Minibinder designs against a Methylobacterium DUF488 domain-containing protein

Target sequence: MTIKTGYWGLKLGPDHIAIGVSRGVPRWLKAVPPRLPETFPGAWFQTARTEEYRARYAQILGRLDPVDIVARIDQLAQGRIPVLTCYERPNAGQWCHRSFLSCWLCLHLGLVVEEYGLEGQGFAASHPLLPAEYRVPLGSPSPAATVVCTRRGIPLGNPQNDRPDYE

Starting binder, 82 residues: DARKMAVLGRFREDYVRLVREIRRLAPRVSPEERARAEELLARFKRAYRRLMHSESPEAIERNIAALERAREELERYLRSLQ

A model of the two together, with the target as the first chain:
Amino acid sequence: MTIKTGYWGLKLGPDHIAIGVSRGVPRWLKAVPPRLPETFPGAWFQTARTEEYRARYAQILGRLDPVDIVARIDQLAQGRIPVLTCYERPNAGQWCHRSFLSCWLCLHLGLVVEEYGLEGQGFAASHPLLPAEYRVPLGSPSPAATVVCTRRGIPLGNPQNDRPDYE
Amino acid sequence: DARKMAVLGRFREDYVRLVREIRRLAPRVSPEERARAEELLARFKRAYRRLMHSESPEAIERNIAALERAREELERYLRSLQ
């Protein structure tokens, strides 16, 4: 299964479908898009700094089962390639939870979830919310990512597991 | 463990496929048959979680076998509904 990330301004090909992971959708959309509310950030998303954002979004993901999320995405996509879509454009200087969601799917399921139009360019690996040990080229096995998940034995989304050594 | 991680990867593909199959069958089966299929799917997912949390080589091997049995039981039941 192929899953991508993207933003609402993209002109998607006919084999792709936008699935909203943002709390809202653009007013200019002609139809209500399929949405994945389980992955929305909380109300804090506009005010949280990077560390708080990561910790709070990790708590949301910690309540989810990755395989159920992928099954839900597959259902919403109805045979097209799902594009998990929010507002932030690449290189806009603001960071978006869709990159963390991409990392979460990669770490738990081995899925390579790339940004639409930037495939092979490592968008998720360049996002500042992505832990450094997971910024290797997508599509390569990552022993560090495997060791981190196996060693902790808990769902991704525990903020203590994602913090660097600082307070 | 590379063997454990490979089996967990295959689980994802099987789980999505089996969810699709249950969804496809749902309009054509009784509520009792739907509930049984969903229970067997839940057992398959519980076996996956048990394997995910397994650390010793003995537990890993035992739980790989349990996962495969749970998948086979669900697949057999769904075929009987065709």
């Amino acid at each position: 299964m192929t899953i991508k990330t993207g933003y609402w301004g993209l002109k998607l090909g006919p084999d792709h479908i936008a699935i909203g992971v943002s709390r809202g959708v653009p007013r200019w959309l002609k139809a209500v898009p399929p949405r994945l509310p389980e992955t929305f950030p909380g109300a804090w998303f506009q005010t949280a700094r990077t560390e708080e954002y990561r910790a709070r979004y990790a708590q949301i993901l910690g309540r989810l089962d990755p395989v159920d999320i992928v099954a839900r995405i597959d259902q919403l996509a109805q045979g097209r390639i799902p594009v998990l879509t929010c507002y932030e454009r690449p290189n806009a200087g603001q960071w978006c939870h869709r990159s963390f969601l991409s990392c979460w799917l990669c770490l738990h399921l081995g899925l390579v979830v790339e940004e639409y139009g930037l495939e092979g360019q490592g968008f998720a690996a360049s996002h500042p919310l992505l832990p450094a040990e997971y910024r290797v080229p997508l599509g390569s096995p990552s022993p560090a990512a495997t060791v981190v998940c196996t060693r902790r034995g808990i769902p991704l989304g525990n903020p203590q597991n994602d913090r660097p050594d600082y307070e | 463990d590379a063997r454990k991680m490979a089996v967990l990867g295959r689980f994802r593909e099987d789980y999505v496929r089996l969810v699709r199959e249950i969804r496809r069958l749902a309009p054509r089966v009784s509520p009792e048959e739907r509930a049984r299929a969903e229970e067997l799917l839940a057992r398959f997912k519980r076996a996956y979680r048990r394997l995910m949390h397994s650390e010793s080589p003995e537990a890993i091997e035992r739980n790989i076998a349990a996962l495969e049995r749970a998948r086979e039981e669900l697949e057999r039941y769904l075929r009987s509904l065709q």

The site on the DUF488 protein comprised two mostly helical stretches, D65 to Q75 and C106 to L111, plus M1. It offered hydrophobic side chains (V67, A71, L109, L111) alongside acidic ones (D65, D68, D74), and the binder faced it with helices 1 and 2.

All structures and binding outcomes here were computed, not measured. Each design was built from and compared with the best so far, called the reference.

1. K4->R changed a helix 1 residue with no steady target contact. It seemed to enhance predicted affinity and was carried forward. R4 made no steady contact either, and binder Y48 stopped touching target V67, so the contacts did not explain the gain.

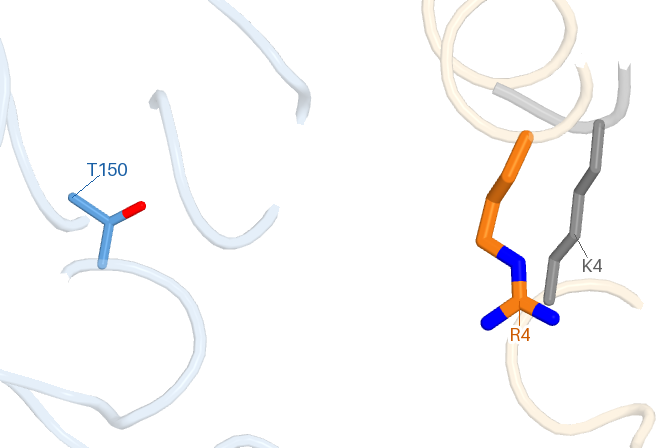
K4->R near target T150, with the old side chain gray, the new one orange and the target blue. Dashes in these pictures mark polar contacts in a single prediction; the description keeps to bonds found in a majority of the models.

2. R12->L, V16->P and M52->R came together. In helix 1, R12 had hydrogen-bonded to the target's L109 backbone and touched L111, while V16 lay against target V70, A71 and D74; M52 in helix 2 had no steady partner. The variant was the stronger predicted binder and became the reference. In a shifted pose, L12 met target L109 and L111, and P16 met target M1, A71 and D74. R52 hydrogen-bonded to the target backbone at L107 and H108 and rested against H108 and L109, while binder Y48 gained target V67 and L109. Leucine plausibly suited the hydrophobic patch and arginine the backbone carbonyls, though this design isolated neither.

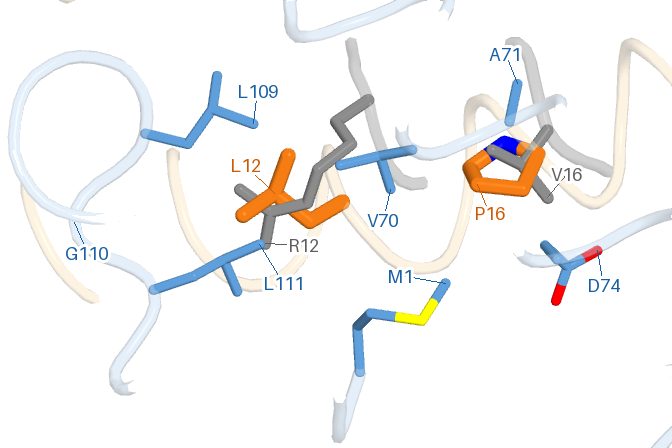
V16->P and R12->L with target M1, V70, A71, D74, L109 and L111.

3. L12->M, E13->S and R52->Y replaced the leucine against target L109 and L111, a glutamate bonded to the target's M1 backbone, and the arginine at target L107 to L109. The prediction marked the design as sharply affinity-lowering, and it was dropped. No reliable pose emerged, and the loss could not be assigned to one substitution.

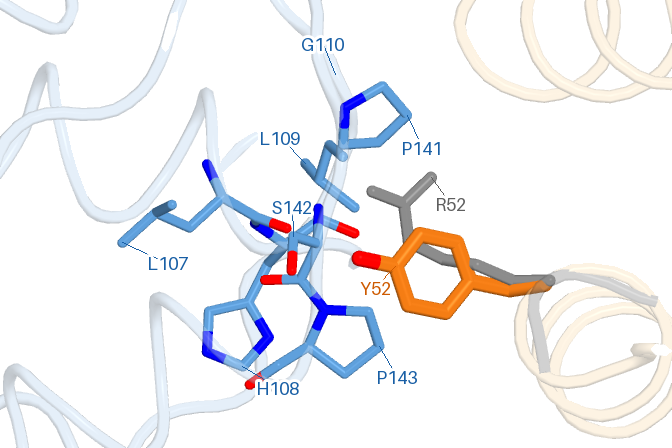
R52->Y laid onto the earlier pose, near target L107, H108 and L109.

4. Y15->K, R20->K and R23->M altered helix 1. Y15 had touched target V67 and A71 and hydrogen-bonded to D68, R20 had paired with target D74, and R23 had bonded to target Q75 near the like-charged R72. With these substitutions the modelled complex was far weaker, so the reference stayed. The binder could not be placed with confidence; losing tyrosine's combined packing and hydrogen bonding was one possible cause.

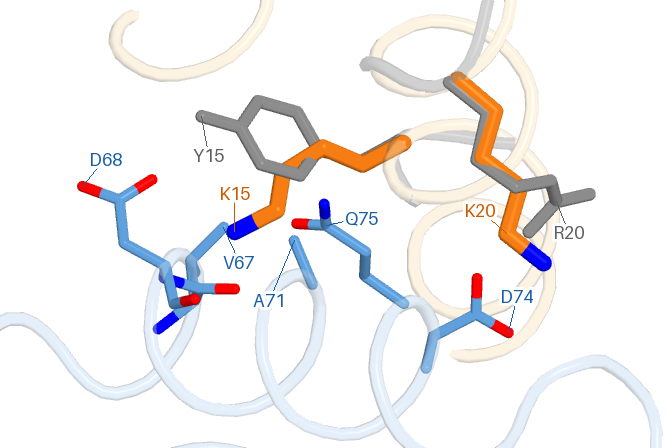
Y15->K and R20->K laid onto the earlier pose, with target V67, D68, A71, D74 and Q75.

5. G9->A added a methyl group at a helix 1 position lacking steady target contact. The design was expected to bind more tightly and became the reference. A9 also stayed off the target, although binder R46 gained a salt bridge to target D165. Alanine favors helices more than glycine does and may have steadied this one.

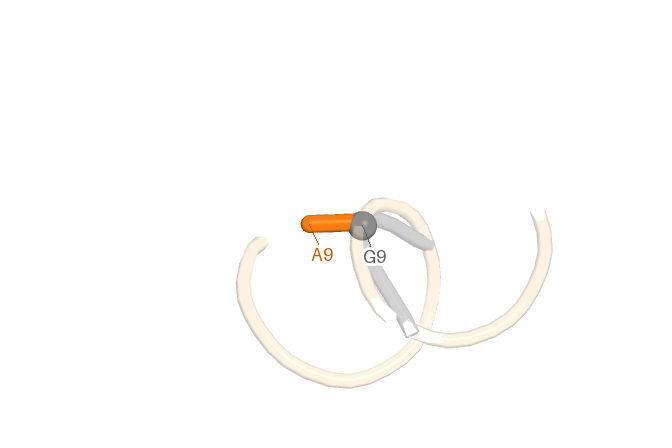
G9->A, with the old binder laid onto the new pose and no target residue close enough to draw.

6. Y48->V shortened a helix 2 residue that lay against target V67 and L109. When it was introduced, predicted binding was greatly weakened, and tyrosine was kept. V48 only grazed target V67 and the pose moved. Despite new contacts with target G110 and H108, binder R46 and R49 lost their salt bridges and R52 its bond to target L107. Valine was probably too short to span the two hydrophobic residues.

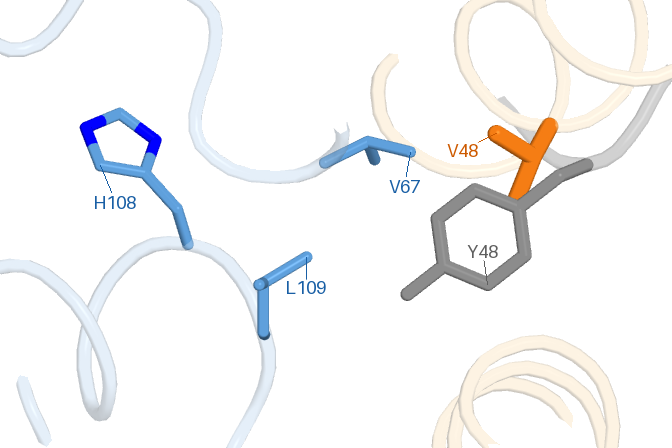
Y48->V with target V67, H108 and L109.

7. E13->D, R23->P and V29->I changed, respectively, the partners of target M1 and Q75 and a loop residue with no steady contact. Together they seemed to diminish predicted affinity and were discarded. D13 kept the backbone bond to target M1 but not the packing, P23 and I29 made no lasting contact, and binder R46 lost its salt bridge. Proline may also have disturbed helix 1 here.

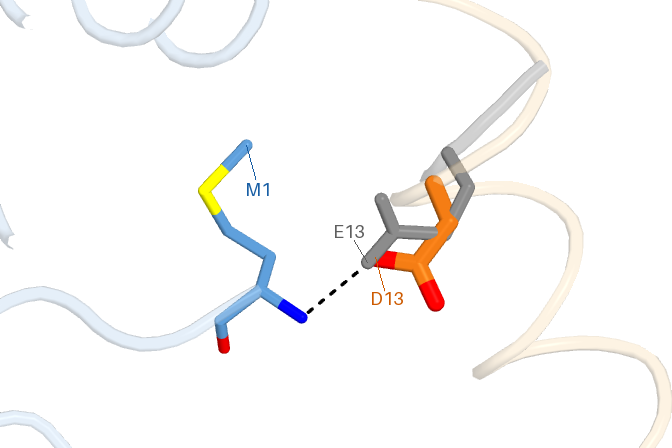
E13->D with target M1.

8. P16->V restored the starting residue where proline touched target A71 and D74. This variant was much the weaker predicted binder, so proline stayed. V16 touched target M1 and D74 in a shifted pose. Binder L12 gained target V70, but Y48 and R52 both left target L109, and R52 lost its bond to target L107. Proline's compact ring apparently seated helix 1 so that helix 2 could also engage.

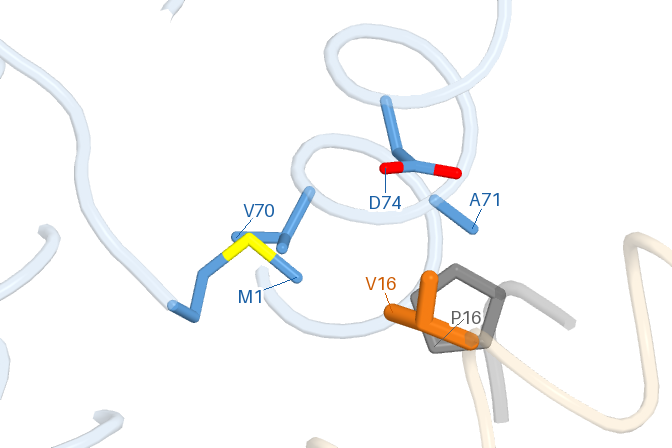
P16->V with target M1, V70, A71 and D74.

9. R23->L, R46->M and R52->I replaced arginines that engaged target Q75, D165 and L107 to L109, respectively. The design was computed to be affinity-lowering and was set aside. L23 merely brushed target Q75, I52 brushed target D162, and M46 had no steady partner. These hydrophobic side chains could not replace arginine's polar bonds, which likely contributed.

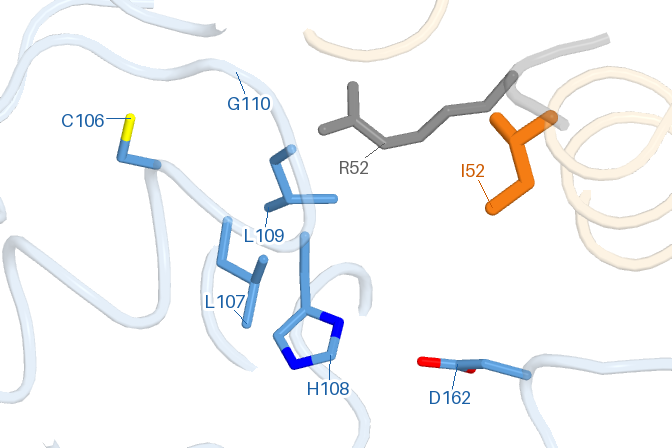
R52->I with target C106 to G110 and D162.

10. E13->K, Y15->T and Y48->M removed the glutamate at target M1 and the two tyrosines that together covered target V67, D68, A71 and L109. With all three introduced, the predicted complex was far weaker, and the reference stood. No dependable pose was found. Losing both aromatic rings was a plausible cause, though the charge reversal could have mattered too.

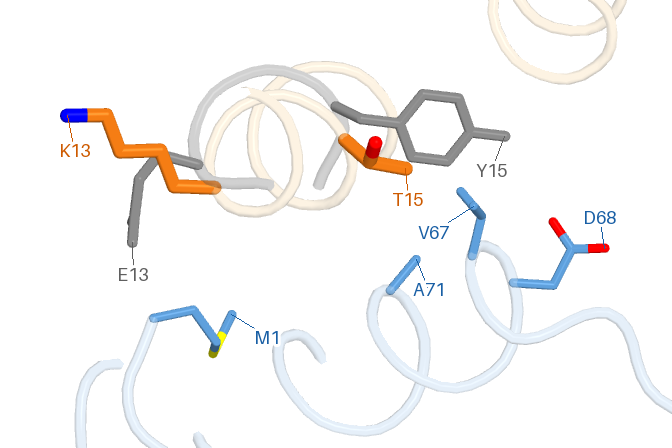
Y15->T and E13->K with target M1, V67, D68 and A71.

11. F11->W enlarged a helix 1 ring that rested on target V67. The design was expected to bind much more weakly and was rejected. Its placement was uncertain, but the bulkier indole may not have fitted the space phenylalanine occupied.

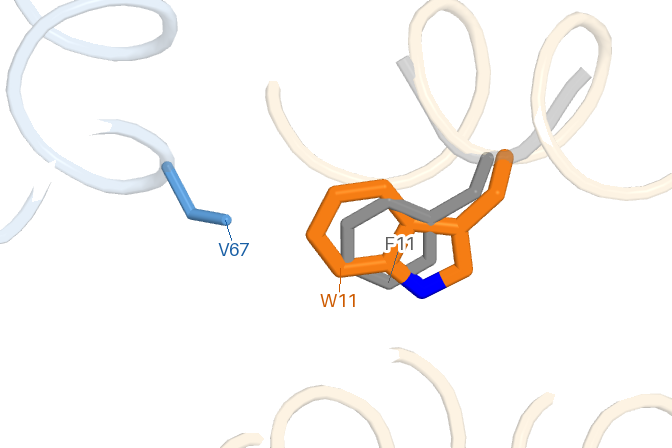
F11->W laid onto the earlier pose, with target V67.

12. K45->Y replaced a helix 2 lysine that touched target V67 and formed salt bridges with target D65 and D68. On its introduction, predicted binding fell steeply, so lysine was retained. There was no trustworthy pose, but this acidic pair probably needed a positive partner.

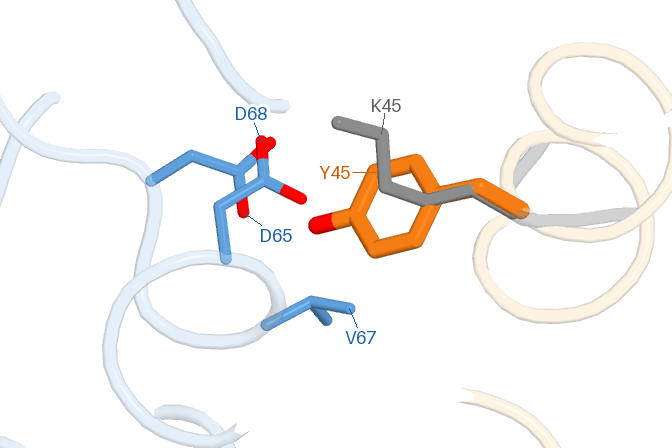
K45->Y laid onto the earlier pose, with target D65, V67 and D68.

13. R49->Y, one helical turn along, replaced an arginine salt-bridged to target D65. It seemed to enhance predicted affinity, giving a new reference. Y49 lay against target D65 and V67 and hydrogen-bonded to D65 and the V67 backbone. The pose shifted, costing binder R46 its salt bridge and R52 its bond to target L107. The ring's packing and hydrogen bonds apparently outweighed those losses.

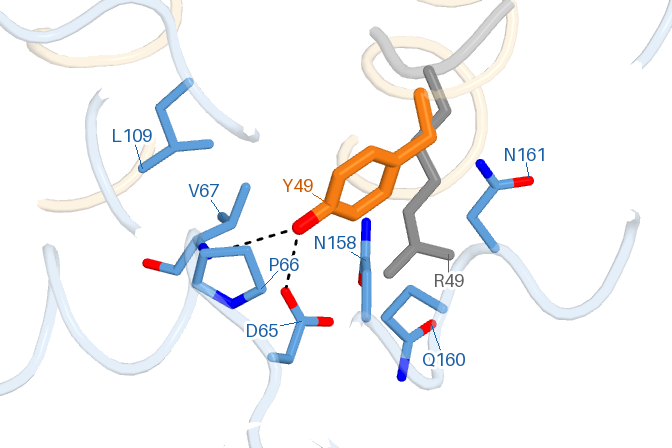
R49->Y with target D65, P66, V67 and L109.

14. R34->L changed a helix 2 residue without a steady target partner. The variant was predicted to be about as strong as the reference and was not adopted. L34 likewise stayed clear of the target, presumably why little changed.

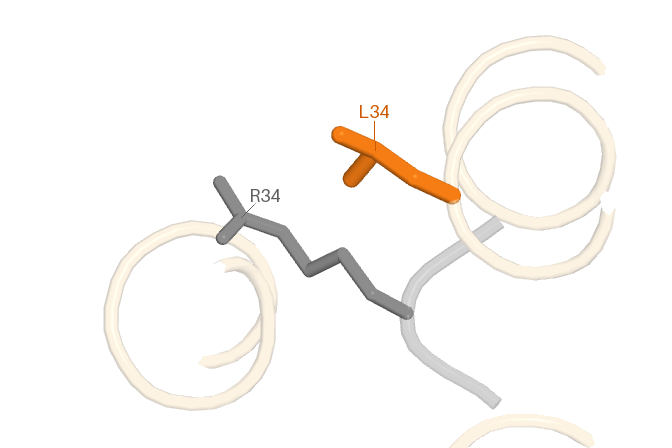
R34->L, with no target residue close enough to draw.

15. A9->G, P16->V and R52->M restored three starting residues. A9 had no steady contact, P16 touched target A71 and D74, and R52 lay against target H108 and L109, bonding to the H108 backbone. The combination was predicted to be affinity-lowering and was dropped. In a shifted pose, V16 kept only target D74, and M52 only packing against target H108. Binder L12 gained target V70 and Y48 bonded to the target's H108 backbone, which may have softened the loss relative to P16->V alone, though the reference also differed.

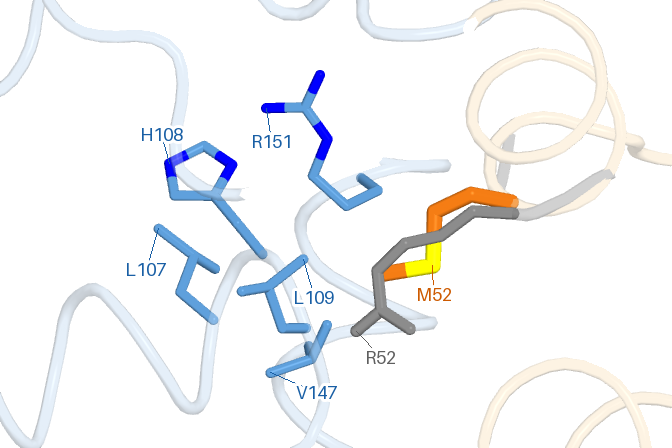
R52->M near target L107, H108 and L109, with the old binder laid onto the new pose.

16. K45->Y, Y49->K and H53->I exchanged the lysine bridging target D65 and D68 with the tyrosine at target D65 and V67, and replaced a histidine lacking steady contact. With these in place the modelled complex was far weaker, and the reference remained. No clear pose formed. As with K45->Y alone, the lost salt bridges were a likely cause, and a lysine one turn away did not rescue the design.

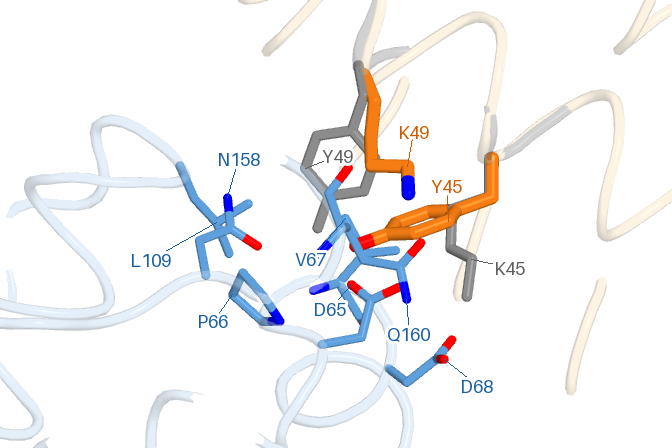
K45->Y and Y49->K laid onto the earlier pose, with target D65 to D68 and L109.

Design 13 was the best overall, carrying K4->R, G9->A, R12->L, V16->P, R49->Y and M52->R. It had a confidently modelled interface and was predicted to bind far better than the start.

Final sequence: DARRMAVLARFLEDYPRLVREIRRLAPRVSPEERARAEELLARFKRAYYRLRHSESPEAIERNIAALERAREELERYLRSLQ

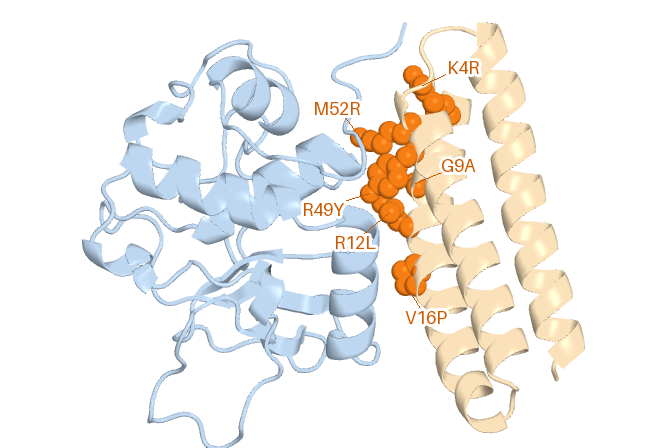
The final complex, with the target pale blue, the binder pale orange and side chains that differ from the start as orange spheres.

The predictions favored surrounding target V67 with the binder's aromatic F11, Y15, Y48 and Y49, with Y15 and Y49 also hydrogen-bonding to nearby aspartates. They favored positive K45 between target D65 and D68, compact P16 against target A71 and D74, and helix-forming A9 outside the interface. Support was less direct for binder residues changed only in groups: hydrophobic L12 at target L109 and L111, R52 at the target's H108 backbone, and polar E13, R20 and R23 at target M1, D74 and Q75. The clearest binder changes to avoid were enlarging F11 to tryptophan, putting valine at 16 or 48, and trading the charge of K45 for tyrosine.